Student: The target is a multi-ubiquitin domain-containing protein from Agrobacterium, possibly just one domain of it.

Target sequence: MEIIDVNRNGQSPDGETYDQVAAPYPVEMGYMVNVAVKLRYPNGKLRNGNKVMITPKGMEFFQREMPLSIRNTTGGAQ

Starting nanobody, numbered sequentially: QVQLQESGGGLVQPGGSLRLSCAASGTGVSLYGMGWYRQAPGKERELVASIFGGDGRFYAESVEGRFTISRDNVKNTLYLQMNSLKPEDTAMYYCRDVFTGSWGQGTQVTVSS

Co-folded model of the target and the binder:
């Protein structure tokens, strides 16, 4: 099980809180999955959290419906 | 049902900044699959920024480095911070939830001297 370090507000460095689940529809359609994680607070306390991950099917759907800039992340590939 | 309400548009001079908000409510909302679109008069609606998954943020080349998409899961609100605005950014701006296909009503952004 993945352990994610968070600040006192429960935020990772990317700003995500890992405290919400994906809405039912994206999960039912197979676009997203909920993955259990542990959140490690500065005092060493561990709490249960949730990571919303996009499936390969979800990624294909996203790229079709919102075709932006995936090639803009690095390297300059189009 | 999903309800999206944009706000924060207005008239601003070139080089100025605006922050748009998209308040989301209802069942089926997913802040993990949202985007901002814009439509200028006589043009097709175009996607300018999107957010998907935990940390995926993507931008049209025309706004890269000037616009920042973000979300607040507590307030159930999507934001678009627009800096260094140009007259070409003048448009009606819409948020969209890609999973439900829902659109907001739009908020007008006008960049004019």
């Amino acid at each position: 099980m993945e352990i994610i370090d968070v600040n006192r507000n429960g935020q990772s460095p990317d700003g995500e809180t890992y405290d919400q689940v994906a809405a039912p529809y994206p999960v039912e359609m197979g676009y997203m999955v909920n993955v259990a994680v542990k959140l490690r607070y500065p005092n060493g306390k561990l709490r249960n959290g949730n990571k919303v991950m996009i499936t390969p099917k979800g990624m294909e759907f996203f790229q079709r419906e919102m075709p932006l800039s995936i090639r803009n992340t690095t390297g300059g590939a189009q | 049902q999903v309800q999206l309400q944009e706000s924060g548009g207005g008239l601003v001079q070139p080089g100025g900044s605006l922050r748009l908000s998209c308040a989301a409510s209802g069942t089926g909302v997913s802040l993990y699959g949202m985007g901002w679109y814009r439509q200028a008069p006589g043009k097709e609606r175009e996607l300018v920024a999107s957010i998907f998954g935990g940390d995926g943020r993507f931008y049209a080349e025309s706004v890269e480095g000037r616009f920042t998409i973000s979300r607040d899961n507590v307030k159930n609100t999507l934001y678009l911070q627009m800096n260094s605005l140009k007259p070409e950014d003048t448009a009606m701006y819409y948020c969209r939830d890609v999973f439900t296909g829902s659109w907001g009503q739009g908020t007008q952004v006008t960049v004019s001297s």

Tutor: All structures and binding changes here are computer predictions, with nothing measured in the lab.

Student: Is the G28->R/F52->L/F99->Y mutant predicted to bind worse than the starting nanobody?

Tutor: Yes, worse. Originally, binder F52 rests against target I54, M59 and F62, and binder F99 against target Y25, P26, Y31, M32 and F61, while binder G28 grazes target A23. The mutant has no reliable pose, so no single mutation can be blamed.

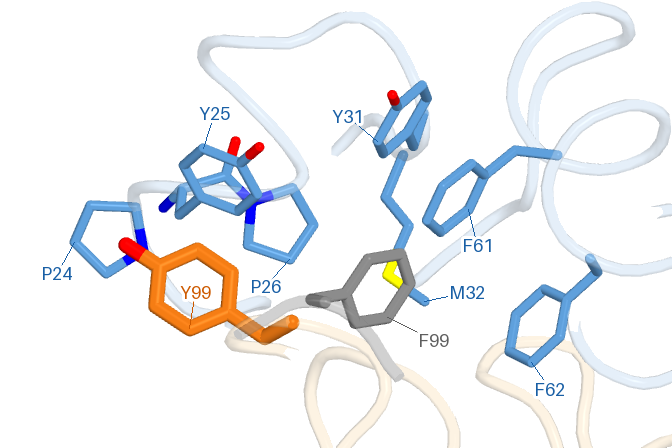
F99->Y overlaid on the earlier pose near target Y25, P26 and F61, with the old side chain gray, the new one orange and target residues blue. Only one of the repeated predictions is pictured each time, with dashes for its possible hydrogen bonds; a bond that most other predictions lack is treated as absent in the text.

Student: Should I expect G28->W/G33->Y/F99->S to leave binding intact, or change it?

Tutor: Expect a change for the worse. Two binder glycines that skim target A23 and M66 become bulky, while serine replaces a well-packed CDR3 ring. Crowding or lost hydrophobic contact could be responsible, but the placement is too uncertain to tell.

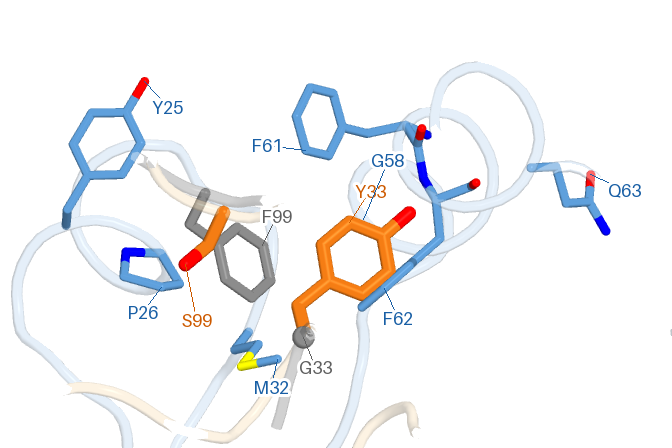
F99->S and G33->Y overlaid on the earlier pose near target P26, M32, F61 and F62.

Student: Would Y32->F/G54->R/F58->D strengthen the modelled grip?

Tutor: No, it stays roughly where it was. In the starting design, binder Y32 meets target M32 and V52, binder G54 brushes target E16 and V52, and binder F58 lies against target L68 and I70. Without a dependable mutant pose, contacts cannot explain the tie, and the starting design stays.

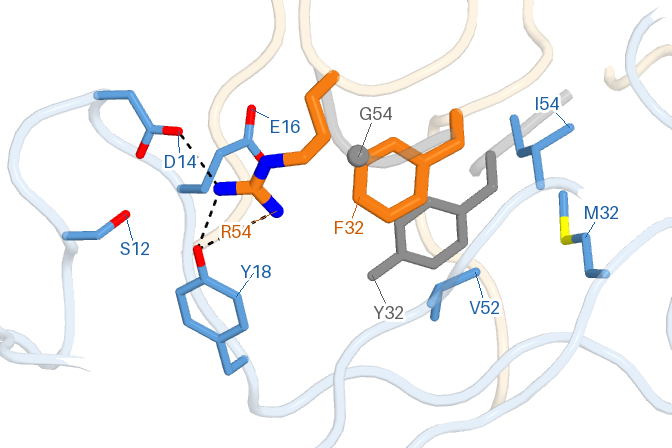
Y32->F and G54->R near target E16, M32 and V52.

Student: Would F99->L help or hurt the predicted interaction?

Tutor: Help, and it becomes the running best. The leucine keeps target P26 and F61, gives up Y25, Y31 and M32, and reaches F62. The pose shifts, bringing binder framework residue Y37 against target M66 and I70, with a hydrogen bond to the backbone of target P67. A smaller hydrophobic side chain may let the whole nanobody seat better.

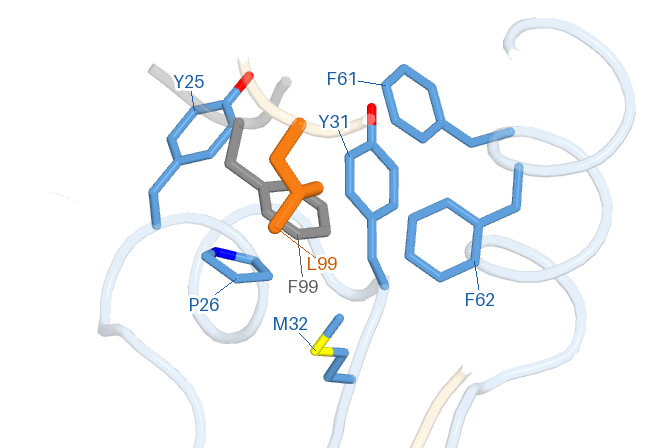
F99->L among target Y25, P26, F61 and F62.

Student: How is predicted binding affected by Y32->L/G54->I/D55->W?

Tutor: Very negatively. In the running best, binder G54 makes a backbone hydrogen bond with target V52, and binder D55 a salt bridge with target K51. Large hydrophobic groups may disturb that polar patch, but binder Y32 changes too, and no trustworthy pose emerges.

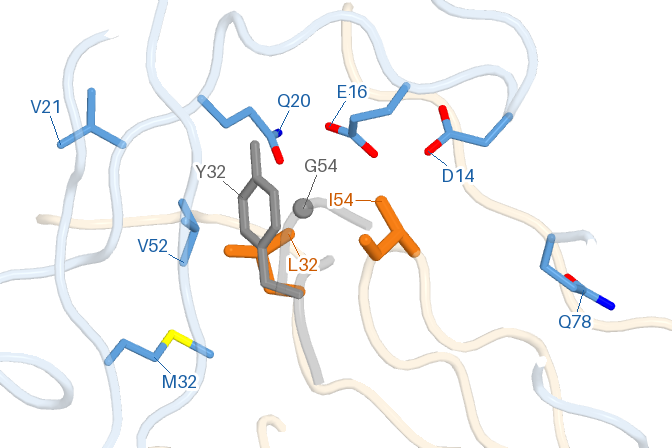
Y32->L and G54->I near target E16, M32 and V52.

Student: How does G53->Y fare in the predictions against the running best?

Tutor: It fares far worse. Binder G53 lies in CDR2, just touching target V52 and I54. The mutant cannot be placed with confidence, but this lone mutation suggests that there is no room for a ring, or that the loop needs glycine's backbone flexibility.

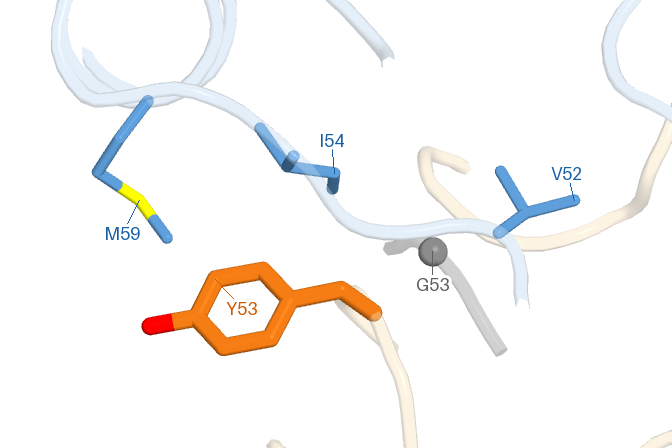
G53->Y beside target V52, I54 and M59.

Student: Is F58->L/V98->E/S102->A predicted to bind worse than the running best?

Tutor: Yes, far worse. Binder F58 contacts target L68, binder S102 has no lasting partner, and binder V98 nestles against target F62, E65 and M66. Glutamate at 98 would put a charge beside hydrophobic groups and another acid. That is a plausible cause, though it is not isolated and the pose is unresolved.

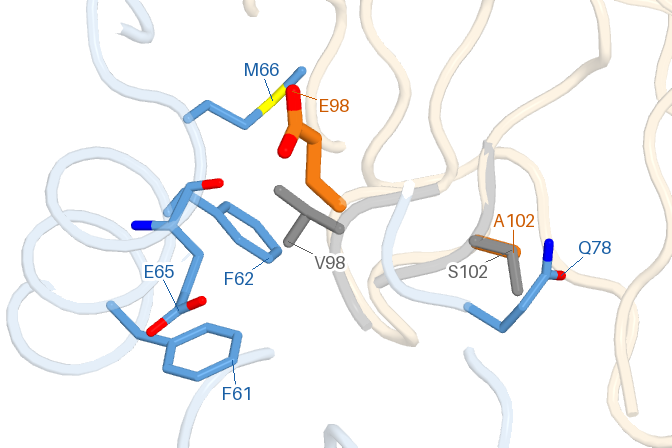
V98->E and S102->A overlaid on the earlier pose, with target F62, E65 and M66.

Student: Should I expect Y32->L/M34->A/D55->N to preserve binding or alter it?

Tutor: Expect it to worsen. The mutations remove binder Y32's ring from target M32 and V52, shorten binder M34, which hardly reaches target M66, and neutralize the partner of target K51. With no firm pose, I cannot say which matters.

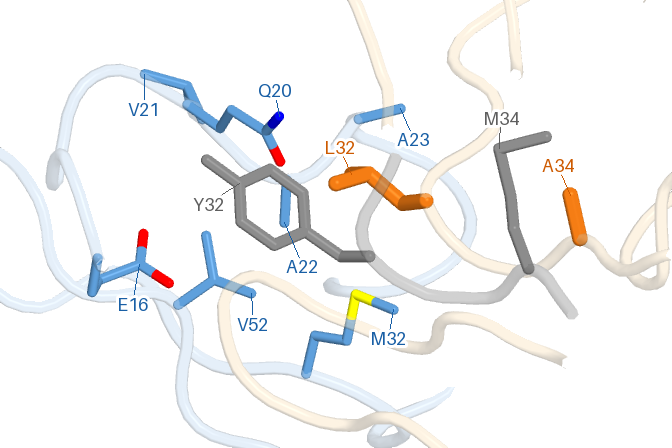
Y32->L and M34->A near target A22, M32 and V52.

Student: Would Y32->D/F52->M/G54->S tighten the computed grip?

Tutor: Yes, greatly, and this is the new running best. Binder D32 keeps target M32, trades V52 for A22, and hydrogen-bonds to the backbone of A23. Binder M52 retains target I54 and F62, exchanging M59 for M66. Binder S54 keeps the backbone pairing with target V52, adds another hydrogen bond to that backbone, and packs against target E16, Y18 and K51. Binder R57 also reaches target D14. Short polar side chains seem well suited to these exposed backbone groups, though the three mutations share the credit.

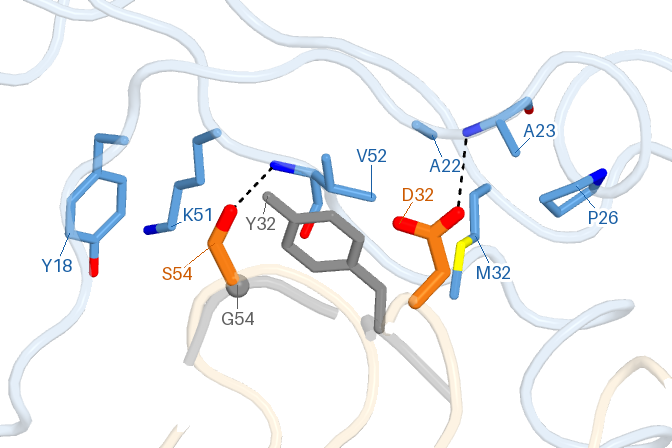
Y32->D and G54->S with target Y18, A22, A23, K51 and V52.

Student: Would D55->N help or hurt in the model?

Tutor: Neither, really, so the running best keeps D55. The salt bridge to target K51 gives way to faint contact with target Y18 and K51, and binder R57 leaves target D14. The bridge appears dispensable here, perhaps because exposed charges are already well satisfied by water.

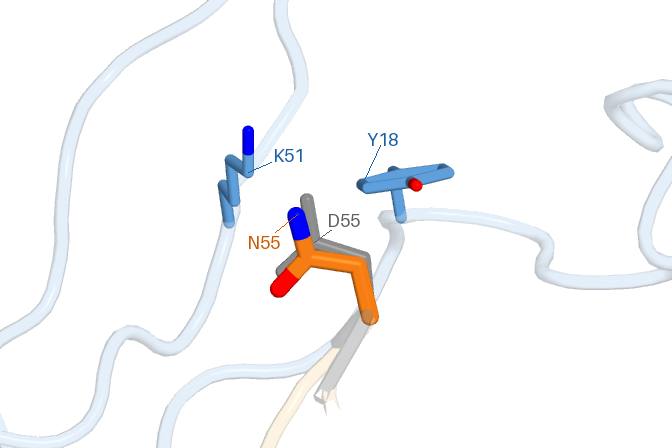
D55->N beside target Y18 and K51.

Student: What does D32->N/G33->P/L99->K do to predicted binding?

Tutor: It harms it severely, leaving no credible pose. Binder D32, bonded to the backbone of target A23, loses its charge. Proline constrains CDR1 near target M32 and F62, and lysine brings a charge to where binder L99 meets target P26 and F62. Any of these could contribute.

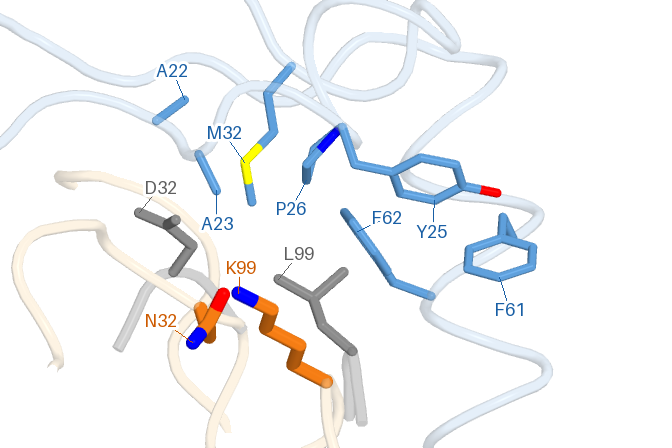
D32->N and L99->K near target A23, P26 and F62.

Student: How does S50->G/M52->Y/D55->Q compare with the running best in the predictions?

Tutor: It fares far worse. Binder position 50 loses target M66. Binder Y52 keeps target I54 and gains M59, but lets go of F62 and M66. Binder Q55 only grazes target K51, and binder R57 and F58 lose target D14 and L68. Since asparagine at 55 is tolerated, the missing salt bridge alone seems an unlikely cause, and thinner hydrophobic packing may matter more.

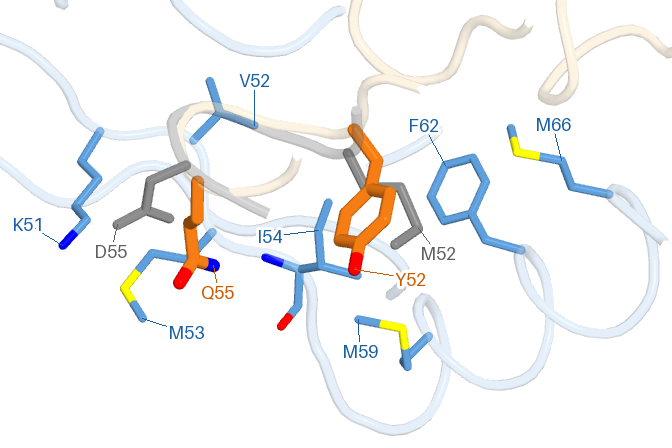
M52->Y and D55->Q with target K51, I54, M59, F62 and M66.

Student: Is M52->F/S54->D/L99->F a poorer predicted binder than the running best?

Tutor: Yes, much poorer. Binder F52 keeps methionine's partners. Binder D54 preserves the hydrogen bonds to target V52, but puts negative charge near target E16. Binder F99 recovers its original contacts, while binder D32 and Y37 lose their bonds to the backbone of target A23 and P67. Charge repulsion and a return to the less favorable ring at 99 are both reasonable suspects.

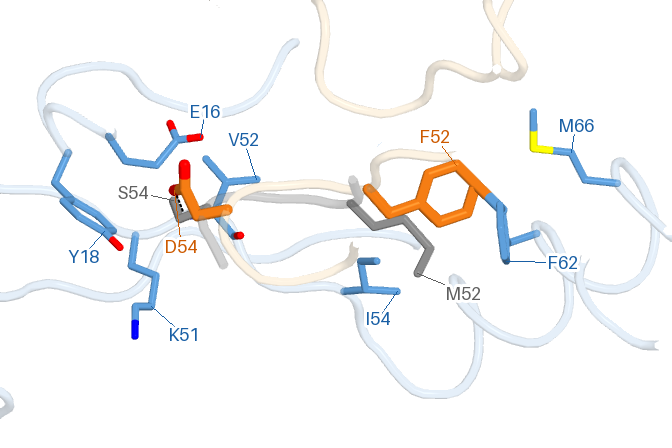
S54->D and M52->F with target E16, V52, I54 and F62.

Student: Should I expect binding to hold steady or change with S50->G/M52->Y/F58->I?

Tutor: Expect a change for the better, making this the running best. Binder G50 barely reaches target M66, but binder I58 moves onto it from target L68, and binder Y52 covers target I54, M59, F62 and M66. Binder V98 gains target F61. Binder Y37 switches its hydrogen bond from the backbone of target P67 to that of E65 and leaves I70, while binder E44 loses its bond to target S69.

The same mutations at 50 and 52 fare badly alongside Q55 and F58, so their value depends on context. Isoleucine may fill in around target M66, although keeping D55 could also matter.

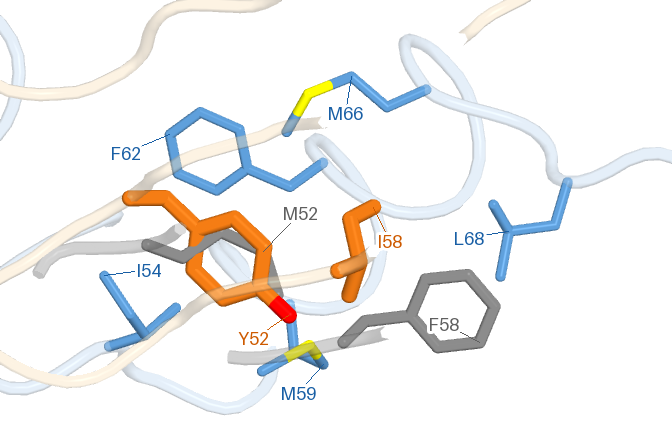
M52->Y and F58->I with target I54, M59, F62, M66 and L68.

Student: Would L99->D strengthen the predicted hold on the target?

Tutor: No, it weakens it sharply. Binder L99 sits among target P26, Y31, F61 and F62, whereas aspartate scarcely touches P26. The pose shifts, binder D32 loses target A22, and binder D55 loses a hydrogen bond to target Y18. This ring-lined patch probably offers a carboxylate nothing in exchange for shedding its water.

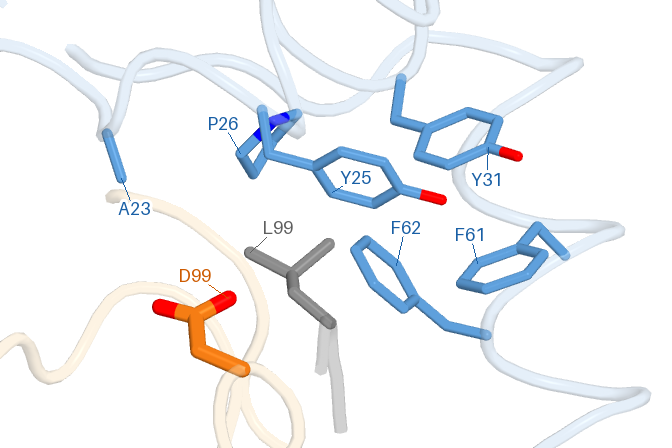
L99->D near target P26, Y31, F61 and F62.

Student: Is D32->R/S54->G/I58->Y predicted to help or hurt?

Tutor: Hurt, badly. It replaces both short binder side chains that hydrogen-bond to the backbone of target A23 and V52, and puts a ring where binder I58 meets target M66. Losing those anchors could explain it, but the new contacts cannot be determined.

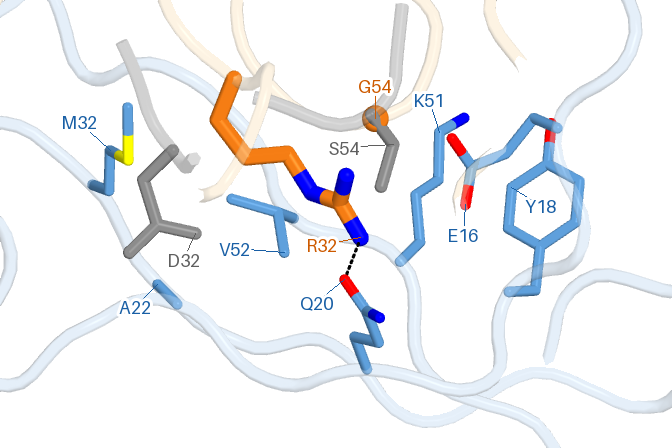
D32->R and S54->G near target A22, M32, K51 and V52.

Student: How does computed binding respond to S30->Y/G33->D/S54->D?

Tutor: Very negatively, with no convincing pose. Binder S30 and G33 only skim target A23 and F62, and the mutations add bulk at the first and charge at the second. Aspartate again replaces binder S54 near target V52. Both mutants carrying D54 fare poorly, though neither tests it alone.

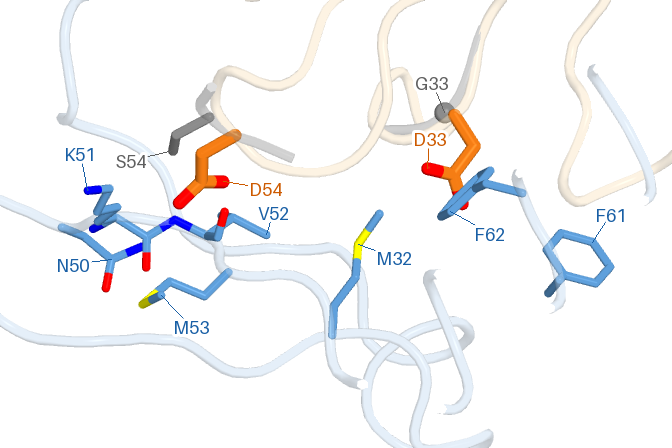
S54->D and G33->D overlaid on the earlier pose near target K51, V52 and F62.

Student: Which design comes out best overall?

Tutor: The one carrying Y32->D/S50->G/F52->Y/G54->S/F58->I/F99->L. It is predicted to bind far better than the start, with a confidently modelled interface.

Final sequence: QVQLQESGGGLVQPGGSLRLSCAASGTGVSLDGMGWYRQAPGKERELVAGIYGSDGRIYAESVEGRFTISRDNVKNTLYLQMNSLKPEDTAMYYCRDVLTGSWGQGTQVTVSS

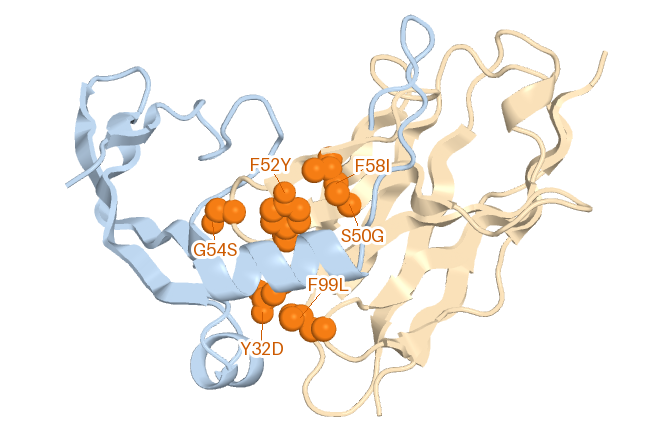
The whole final complex, with the target pale blue, the binder pale orange and side chains that differ from the start as orange spheres.

Student: So what does this target want from a binder?

Tutor: The predictions favor hydrophobic coverage of target F61, F62, M66 and their neighbors, supplied by binder L47, Y52, I58, V98 and L99. The clearest evidence is at 99, where leucine beats both phenylalanine and aspartate. Y52, G50 and I58 are supported only as a set.

Around that core, they favor short polar side chains that bond to target backbone, with binder D32 at A23 and binder S54 at V52. The best model also pairs binder R57 and R71 with target E16, and binder R96 and Y37 with target E65, though these are never varied. Binder D55's charge appears optional in its one isolated test.

The predictions argue against charge at binder 99 and a bulky ring in place of binder G53. More tentatively, since the evidence comes from combined mutations, they disfavor acids at binder 54 and 98, and replacing binder G33.